# Fitting a helical minibinder to a Deinococcus DUF6884 protein

How can a binder grip a surface that water already suits well? This site on a DUF6884 domain-containing protein from Deinococcus scatters small nonpolar patches among charged side chains, glutamines and histidines. A partner must cover those patches while compensating the polar groups for the water they lose. Every structure and outcome here comes from computation rather than experiment.

Target sequence: MTHRSQLEQKGDTVVLVGCVKQKLARAVPAEQLYTSALFRKRARFAQMFGREWLILSALHGVIDPQHTTAPYDMTLKDMKKPERQLWAERVFQQVMPHLPAGSRVILLAGAKYSEFLGPKLQQAGFVIENPLANCCGLGTQQNWLAQAVDQQDW

Starting binder, 83 residues: SKEEMIEILEMLIAETEYYYDPKFQEADAKWRELIRLVMSGDNSEKTLARIAYLETQIAAIYKENHVYWVELKEYRRQLKELQ

Folding the sequences together gives this model.
Amino acid sequence: MTHRSQLEQKGDTVVLVGCVKQKLARAVPAEQLYTSALFRKRARFAQMFGREWLILSALHGVIDPQHTTAPYDMTLKDMKKPERQLWAERVFQQVMPHLPAGSRVILLAGAKYSEFLGPKLQQAGFVIENPLANCCGLGTQQNWLAQAVDQQDW
Amino acid sequence: SKEEMIEILEMLIAETEYYYDPKFQEADAKWRELIRLVMSGDNSEKTLARIAYLETQIAAIYKENHVYWVELKEYRRQLKELQ
């Protein structure tokens, strides 16, 4: 099999981007709502390497990055395990119309956002990649994302 | 004209959002109720029936709103090309 660059695979790729706690104080398109450097780098990565990208919200499940969204104060870290499992089921239902057969899914989200969703997508037969899985911390994640975008590959 | 096309696309986006936004909020509300019922631990036939009903309604909402999502994405793509 010939290796394909990440830009060559863009047409097959959907990127799921986890939200962060820090938000603007007003309703804006969701892609502008989350203000951390980590989120911005995840979003830039998603726009470069994904045919489509979607935001994972503790409150709403899946959000269109262009949908006007009010700030909220909710995180999966504060949910009990059964609640996180239900959240993953919700997200799975919402994401499925975006994932035709053969789609590759890149998951850029924290451990609580990934723990039940990743296995669900894998069990449904999608190729799941979590390129930040081996990063030891937020600084390392940010550096990895910045390097991937700068090099237009990873 | 280009200006007339922009106005038409802006109207189509606003109209499509008018249908999308209430359904988006309805799905949120139904999911909050679903989670509350599941977390209650009440396994009565009535509660299980309510859960099944909510699941059906939520699935219908997601199916309908995905149509609006696709339409909005295309209108916004066309609008960006004119600007």

On the binder's first helix, W31, I35 and V38 surround target L86, while D28 pairs with target R90. On its second, W69 lies against a patch including target L54 and V62, and K73 and R76 form salt bridges with target E52 and D64, respectively. Each mutant is made from, and compared with, the best design so far.

## The target's histidine-bearing loop and neighboring helix

The first mutant combines F24Y, Q25A, M39L and N43D, and it ranks far worse. Binder F24 rests against target H60 and H67, whereas tyrosine hydrogen-bonds to the loop backbone and target Q94. Binder D28 and Y62 lose their hydrogen bonds to target H60 and R90, so the new bonds may come at the expense of existing ones.

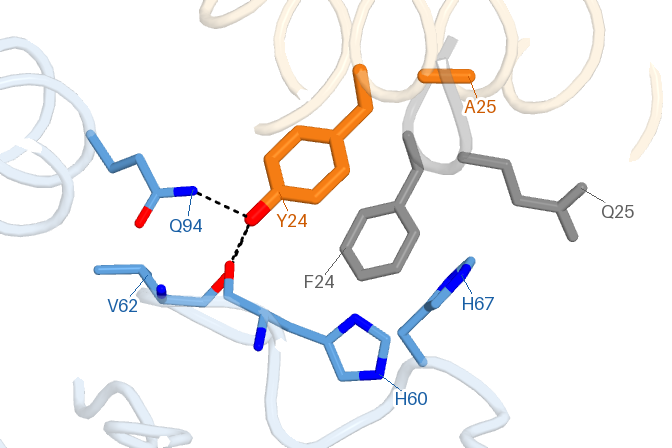
F24Y and Q25A near target H60, V62, H67 and Q94, with old side chains gray, new ones orange and target residues blue. Throughout, dashed lines are the polar contacts of just the one model drawn; some don't hold up in repeat predictions, and the text doesn't count them.

With D21S and F24Y, predicted binding is greatly reduced. Position 21 only grazes the target either way. The tyrosine again bonds to the backbone of target V62, and binder Y62 again loses its bond to target R90, suggesting that the added hydroxyl shifts the fit unfavorably.

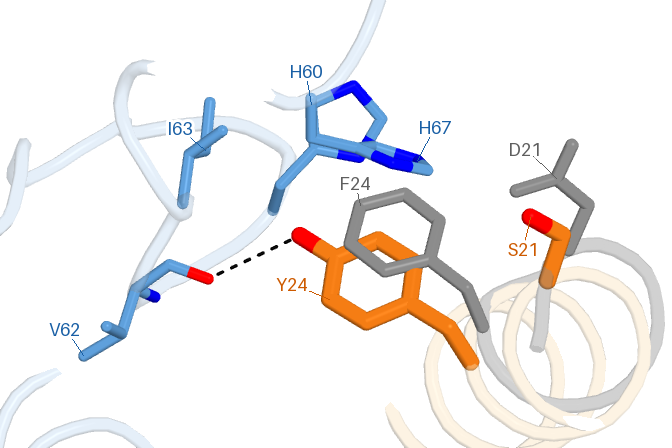
D21S and F24Y beside target H60, V62, I63 and H67.

Pairing I35F with R76F is predicted to destabilize the complex severely. Binder F35 reaches target W87 as well as L86, but F76 cannot keep arginine's salt bridge to target D64. Either the added bulk at 35 or a nonpolar ring near an acid could be responsible.

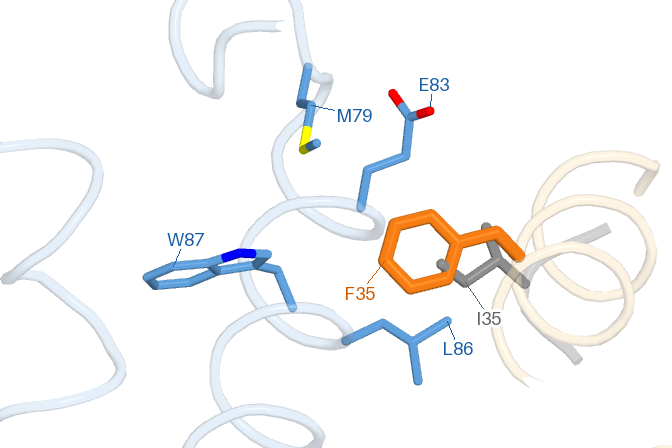
I35F among target M79, E83, L86 and W87.

The mutant carrying D28N, I35E, W69L and K73E ranks far worse, and cannot be placed reliably on the target. Charge is a plausible cause: it neutralizes the partner of target R90, puts an acid beside nonpolar target L86, and confronts target E52 with another glutamate.

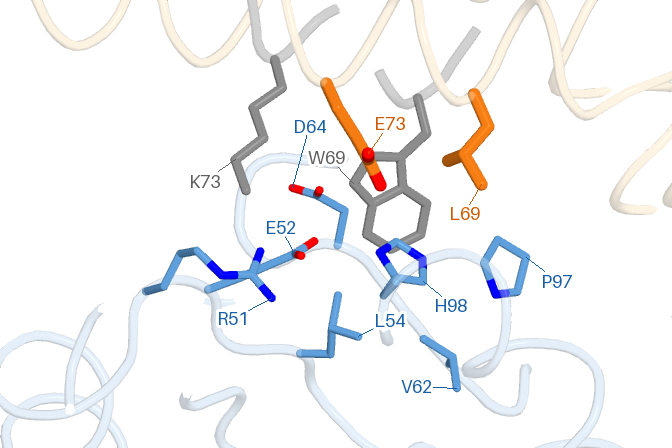
W69L and K73E with target residues including E52, L54, D64 and H98.

E3Q and W31F together reduce predicted binding. Position 3 has no lasting contact with the target. Binder F31 keeps tryptophan's contacts with target L86 and R90 and adds W87, while binder F24 leaves target H67. In this setting, the smaller ring may change how the helix settles.

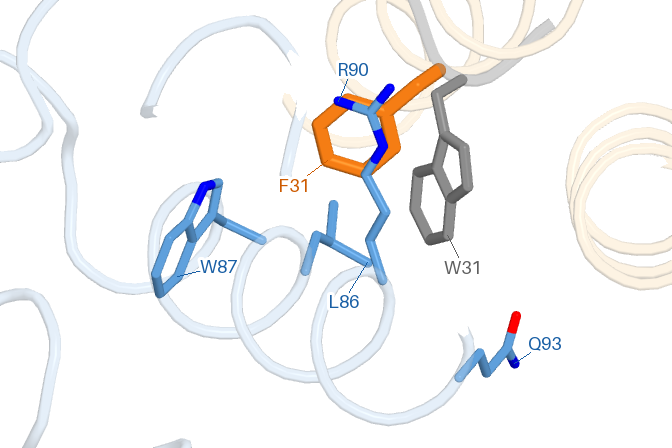
W31F beside target L86, W87, R90 and Q93.

## The target's acidic residues and Q93

Combining F24Y, I35V, H66N and R76L gives a mutant that ranks far worse. No dependable bound arrangement emerges. It repeats the suspect tyrosine and shortens side chains that met target L86, P97, H98 and D64, so several losses may add up.

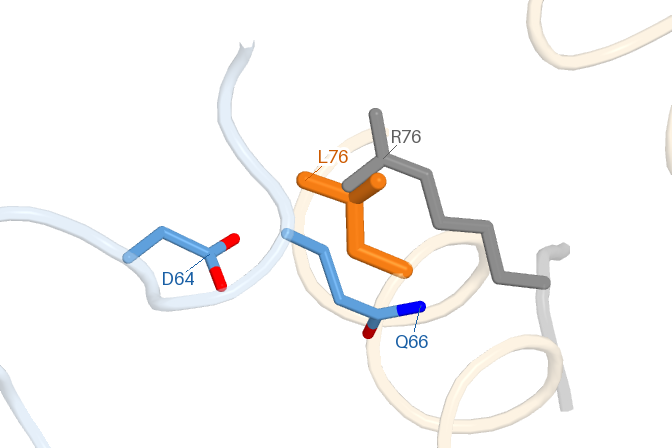
R76L near target D64 and Q66, with the mutant overlaid on the earlier design's pose.

Y20N, D21P, Y62V and K73F are predicted to destabilize the complex greatly, leaving its geometry uncertain. Proline can distort a helix, and the other mutations remove the rings facing target H67, Q93 and Q94 and the charge facing target E52. Their effects cannot be separated.

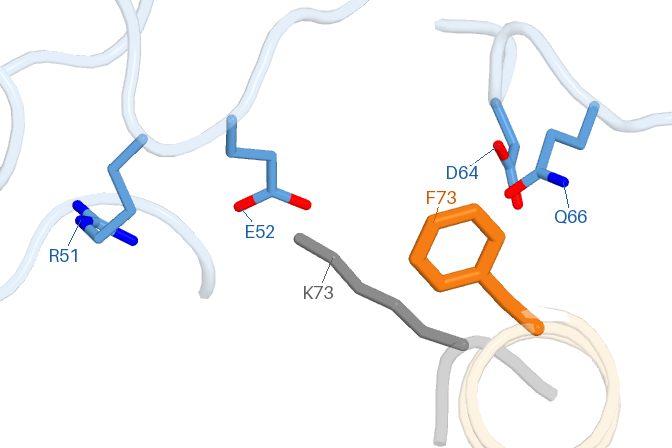
K73F superimposed on the earlier design's pose, near target R51, E52, D64 and Q66.

With R32D, E55R, I58S and W69Y, predicted binding is improved, and this mutant becomes the best design so far. Binder R55 forms a salt bridge with target E89, which glutamate would tend to repel, and a backbone hydrogen bond to target Q93. Serine at 58 also bonds to that glutamine, which isoleucine only brushed. Binder Y69 trades tryptophan's nonpolar patch for a hydrogen bond to target E52, while D32 makes no stable contact.

Elsewhere, binder W31 gains a bond to target Q93, and Y20 and F24 let go of the target's loop histidines. Better polar matching probably outweighs these losses, though no single mutation can claim the gain. All four carry forward.

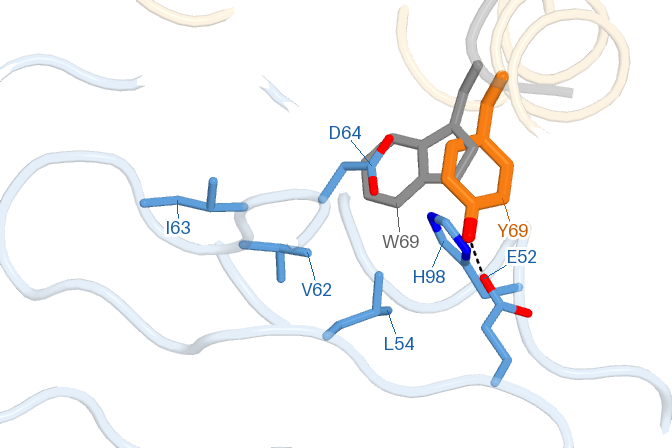
W69Y among target E52, L54, V62, I63, D64 and H98.

Adding E17Q, L34I, R55L and Y69V leaves predicted binding essentially unchanged. Binder L55 gives up the salt bridge to target E89 but keeps the backbone bond to Q93. Binder V69 loses target E52, which pairs with binder K73 instead. Neither the arginine nor the tyrosine appears indispensable, perhaps because neighbors compensate.

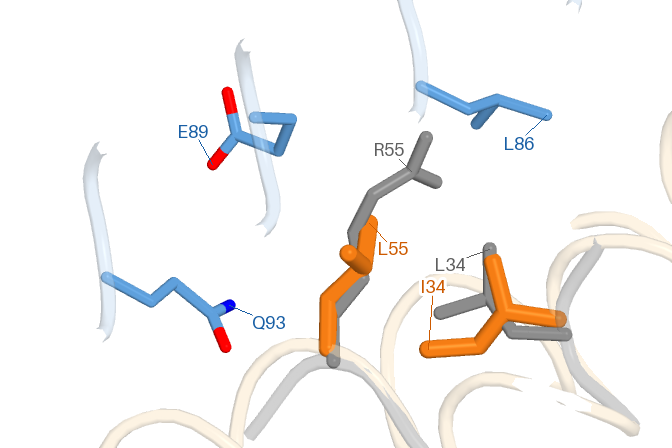
R55L and L34I near target L86, E89 and Q93.

## Packing around target L86 and P97

The M39H and H66V mutant ranks far worse. Binder H66 hydrogen-bonds to the backbone of target P97 and lies against P97 and H98; valine retains only the packing with proline. Histidine at 39 loses methionine's contact with target P82, and binder I35 slips off target L86. The grip seems to loosen in both regions.

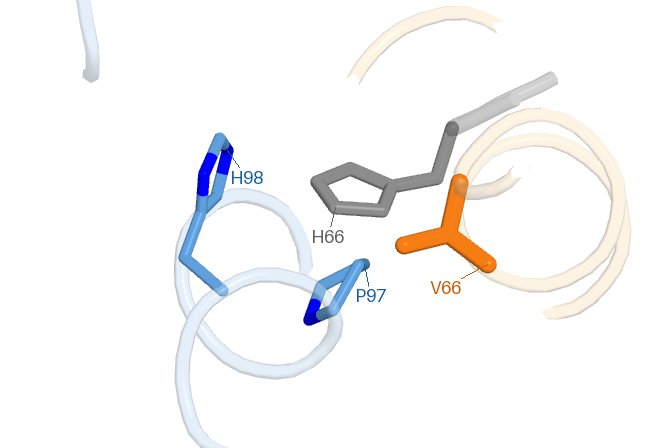
H66V beside target P97 and H98.

E3Q, M39L, Q57E and E81A produce about the same ranking, and are not kept. Only position 39 touches the target, where leucine exchanges target P82 for L86 while staying against E83. Another aliphatic side chain appears acceptable here.

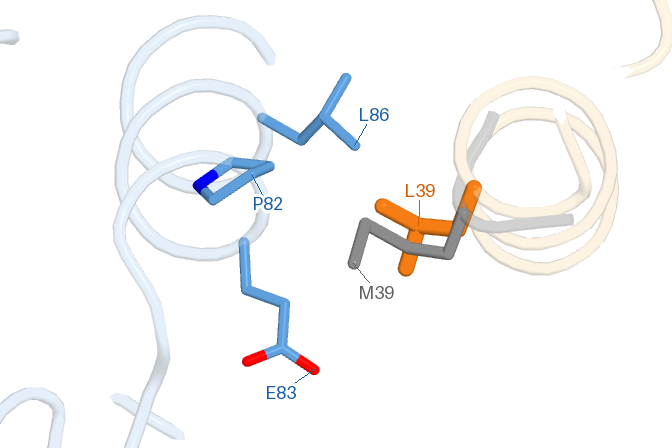
M39L near target P82, E83 and L86.

Predicted binding falls sharply with W31S and M39H. Binder W31 spans target L86, E89, R90 and Q93, a surface that serine can hardly reach. Losing that cover is a likely cause, although H39 again lacks the contact with target P82 and may share the blame.

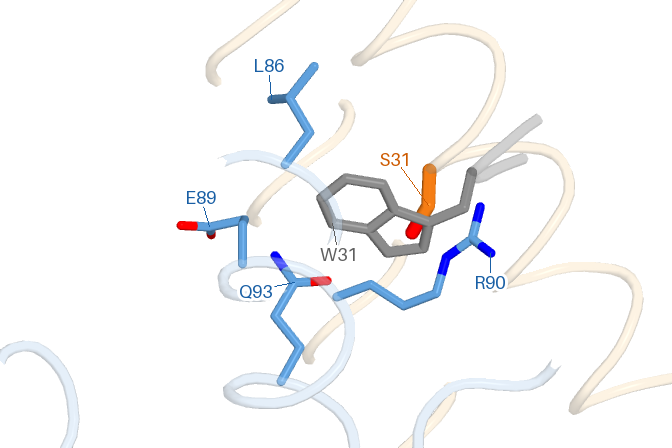
W31S facing target L86, E89, R90 and Q93.

## Charges and hydrogen bonds along the binder's second helix

A mutant with R55E, S58R, K73Q and R76L ranks far worse and has no trustworthy modelled position. It strips positive charge from the face that meets the target's acids, including E89 and D64. The long arginine at 58 may also crowd target Q93, where serine formed a hydrogen bond.

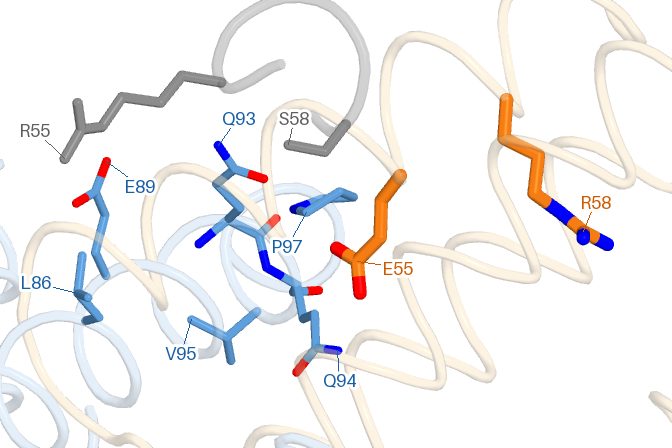
R55E and S58R overlaid on the earlier design's pose, near target E89, Q93, Q94 and P97.

E17Q with Y69R makes little difference to predicted binding. Binder R69 replaces tyrosine's hydrogen bond with salt bridges to target E52 and D64, but binder R76 loses its own bridge to D64. One pairing may simply substitute for another, and the best design so far keeps Y69.

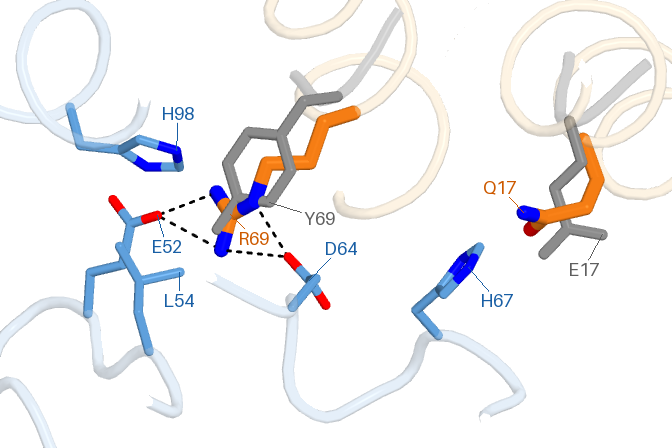
Y69R and E17Q with target E52, L54, D64, H67 and H98.

Together, E7R, S58I, H66R and Y69W are predicted to destabilize the complex. Binder R66 preserves the bond to the backbone of target P97, but W69 makes none to target E52. Target Q93 loses its hydrogen bonds from binder positions 31, 55 and 58, which suggests that the small serine helps the helices sit close around it.

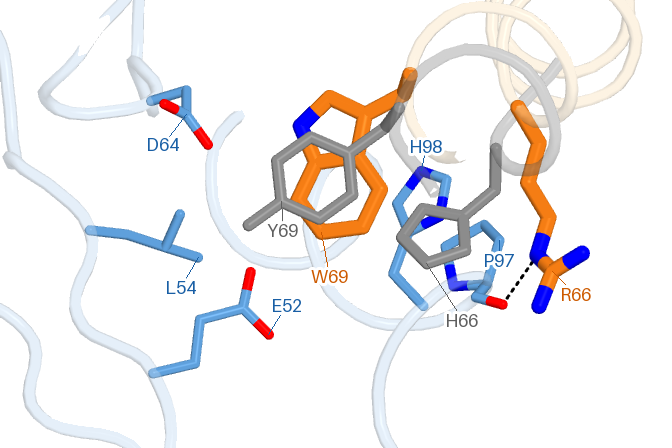
Y69W and H66R near target E52, L54, D64, P97 and H98.

## The aromatic face of the binder's first helix

The F24W and W31F mutant ranks better and becomes the best design so far. Binder F24 has no lasting contact in the parent, whereas W24 reaches target Q94. Binder F31 covers the same target residues as tryptophan, without the hydrogen bond to Q93. Nearby, binder D28 bonds to target Q94, D32 pairs with target R90, and M39 reaches target L86.

W31F also appears in the earlier mutant with E3Q, which ranks worse. Its value may depend on its neighbors, or W24 may supply the gain.

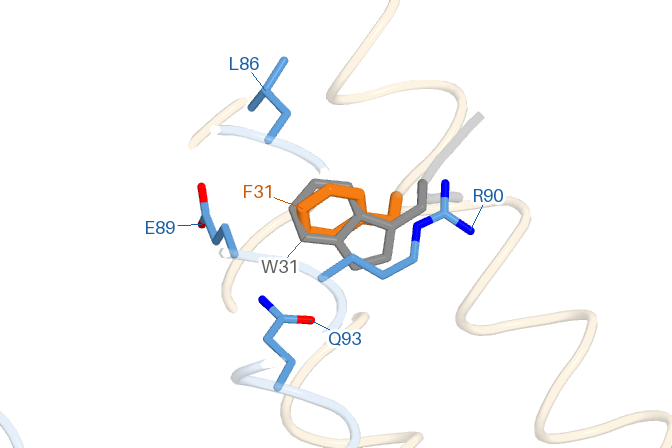
W31F against target L86, E89, R90 and Q93.

## The whole interface

The overall best design carries F24W, W31F, R32D, E55R, I58S and W69Y. It ranks better than the start, and its interface is predicted with confidence.

Final sequence: SKEEMIEILEMLIAETEYYYDPKWQEADAKFDELIRLVMSGDNSEKTLARIAYLRTQSAAIYKENHVYYVELKEYRRQLKELQ

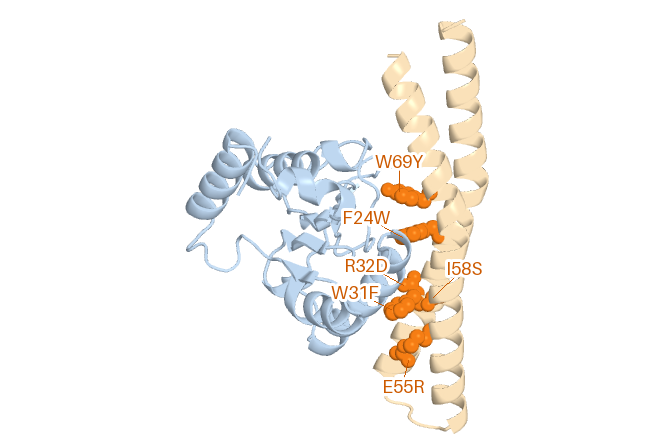
The final complex, with the target pale blue, the binder pale orange and side chains that differ from the start as orange spheres.

On the binder's first helix, the predictions favor an aromatic ring at 31 and nonpolar side chains at 35, 38 and 39 around target L86. Aspartates at 28 and 32 complement target R90, and tryptophan at 24, tested only alongside F31, meets target Q94.

On the second helix, they favor small residues at 58 and 59 that allow hydrogen bonds to target Q93, tyrosine at 62 against target Q93 and Q94, and histidine at 66 beside target P97 and H98. Positive side chains at 55, 73 and 76 suit the target's acids, although leucine appears tolerable at 55, as do valine and arginine in place of Y69.

The predictions disfavor mutants with tyrosine at 24, serine at 31, histidine at 39, valine at 66, a nonpolar residue at 76, or acids facing the target's acids. Each of these warnings comes from combined mutations, so it marks a likely risk rather than an isolated effect.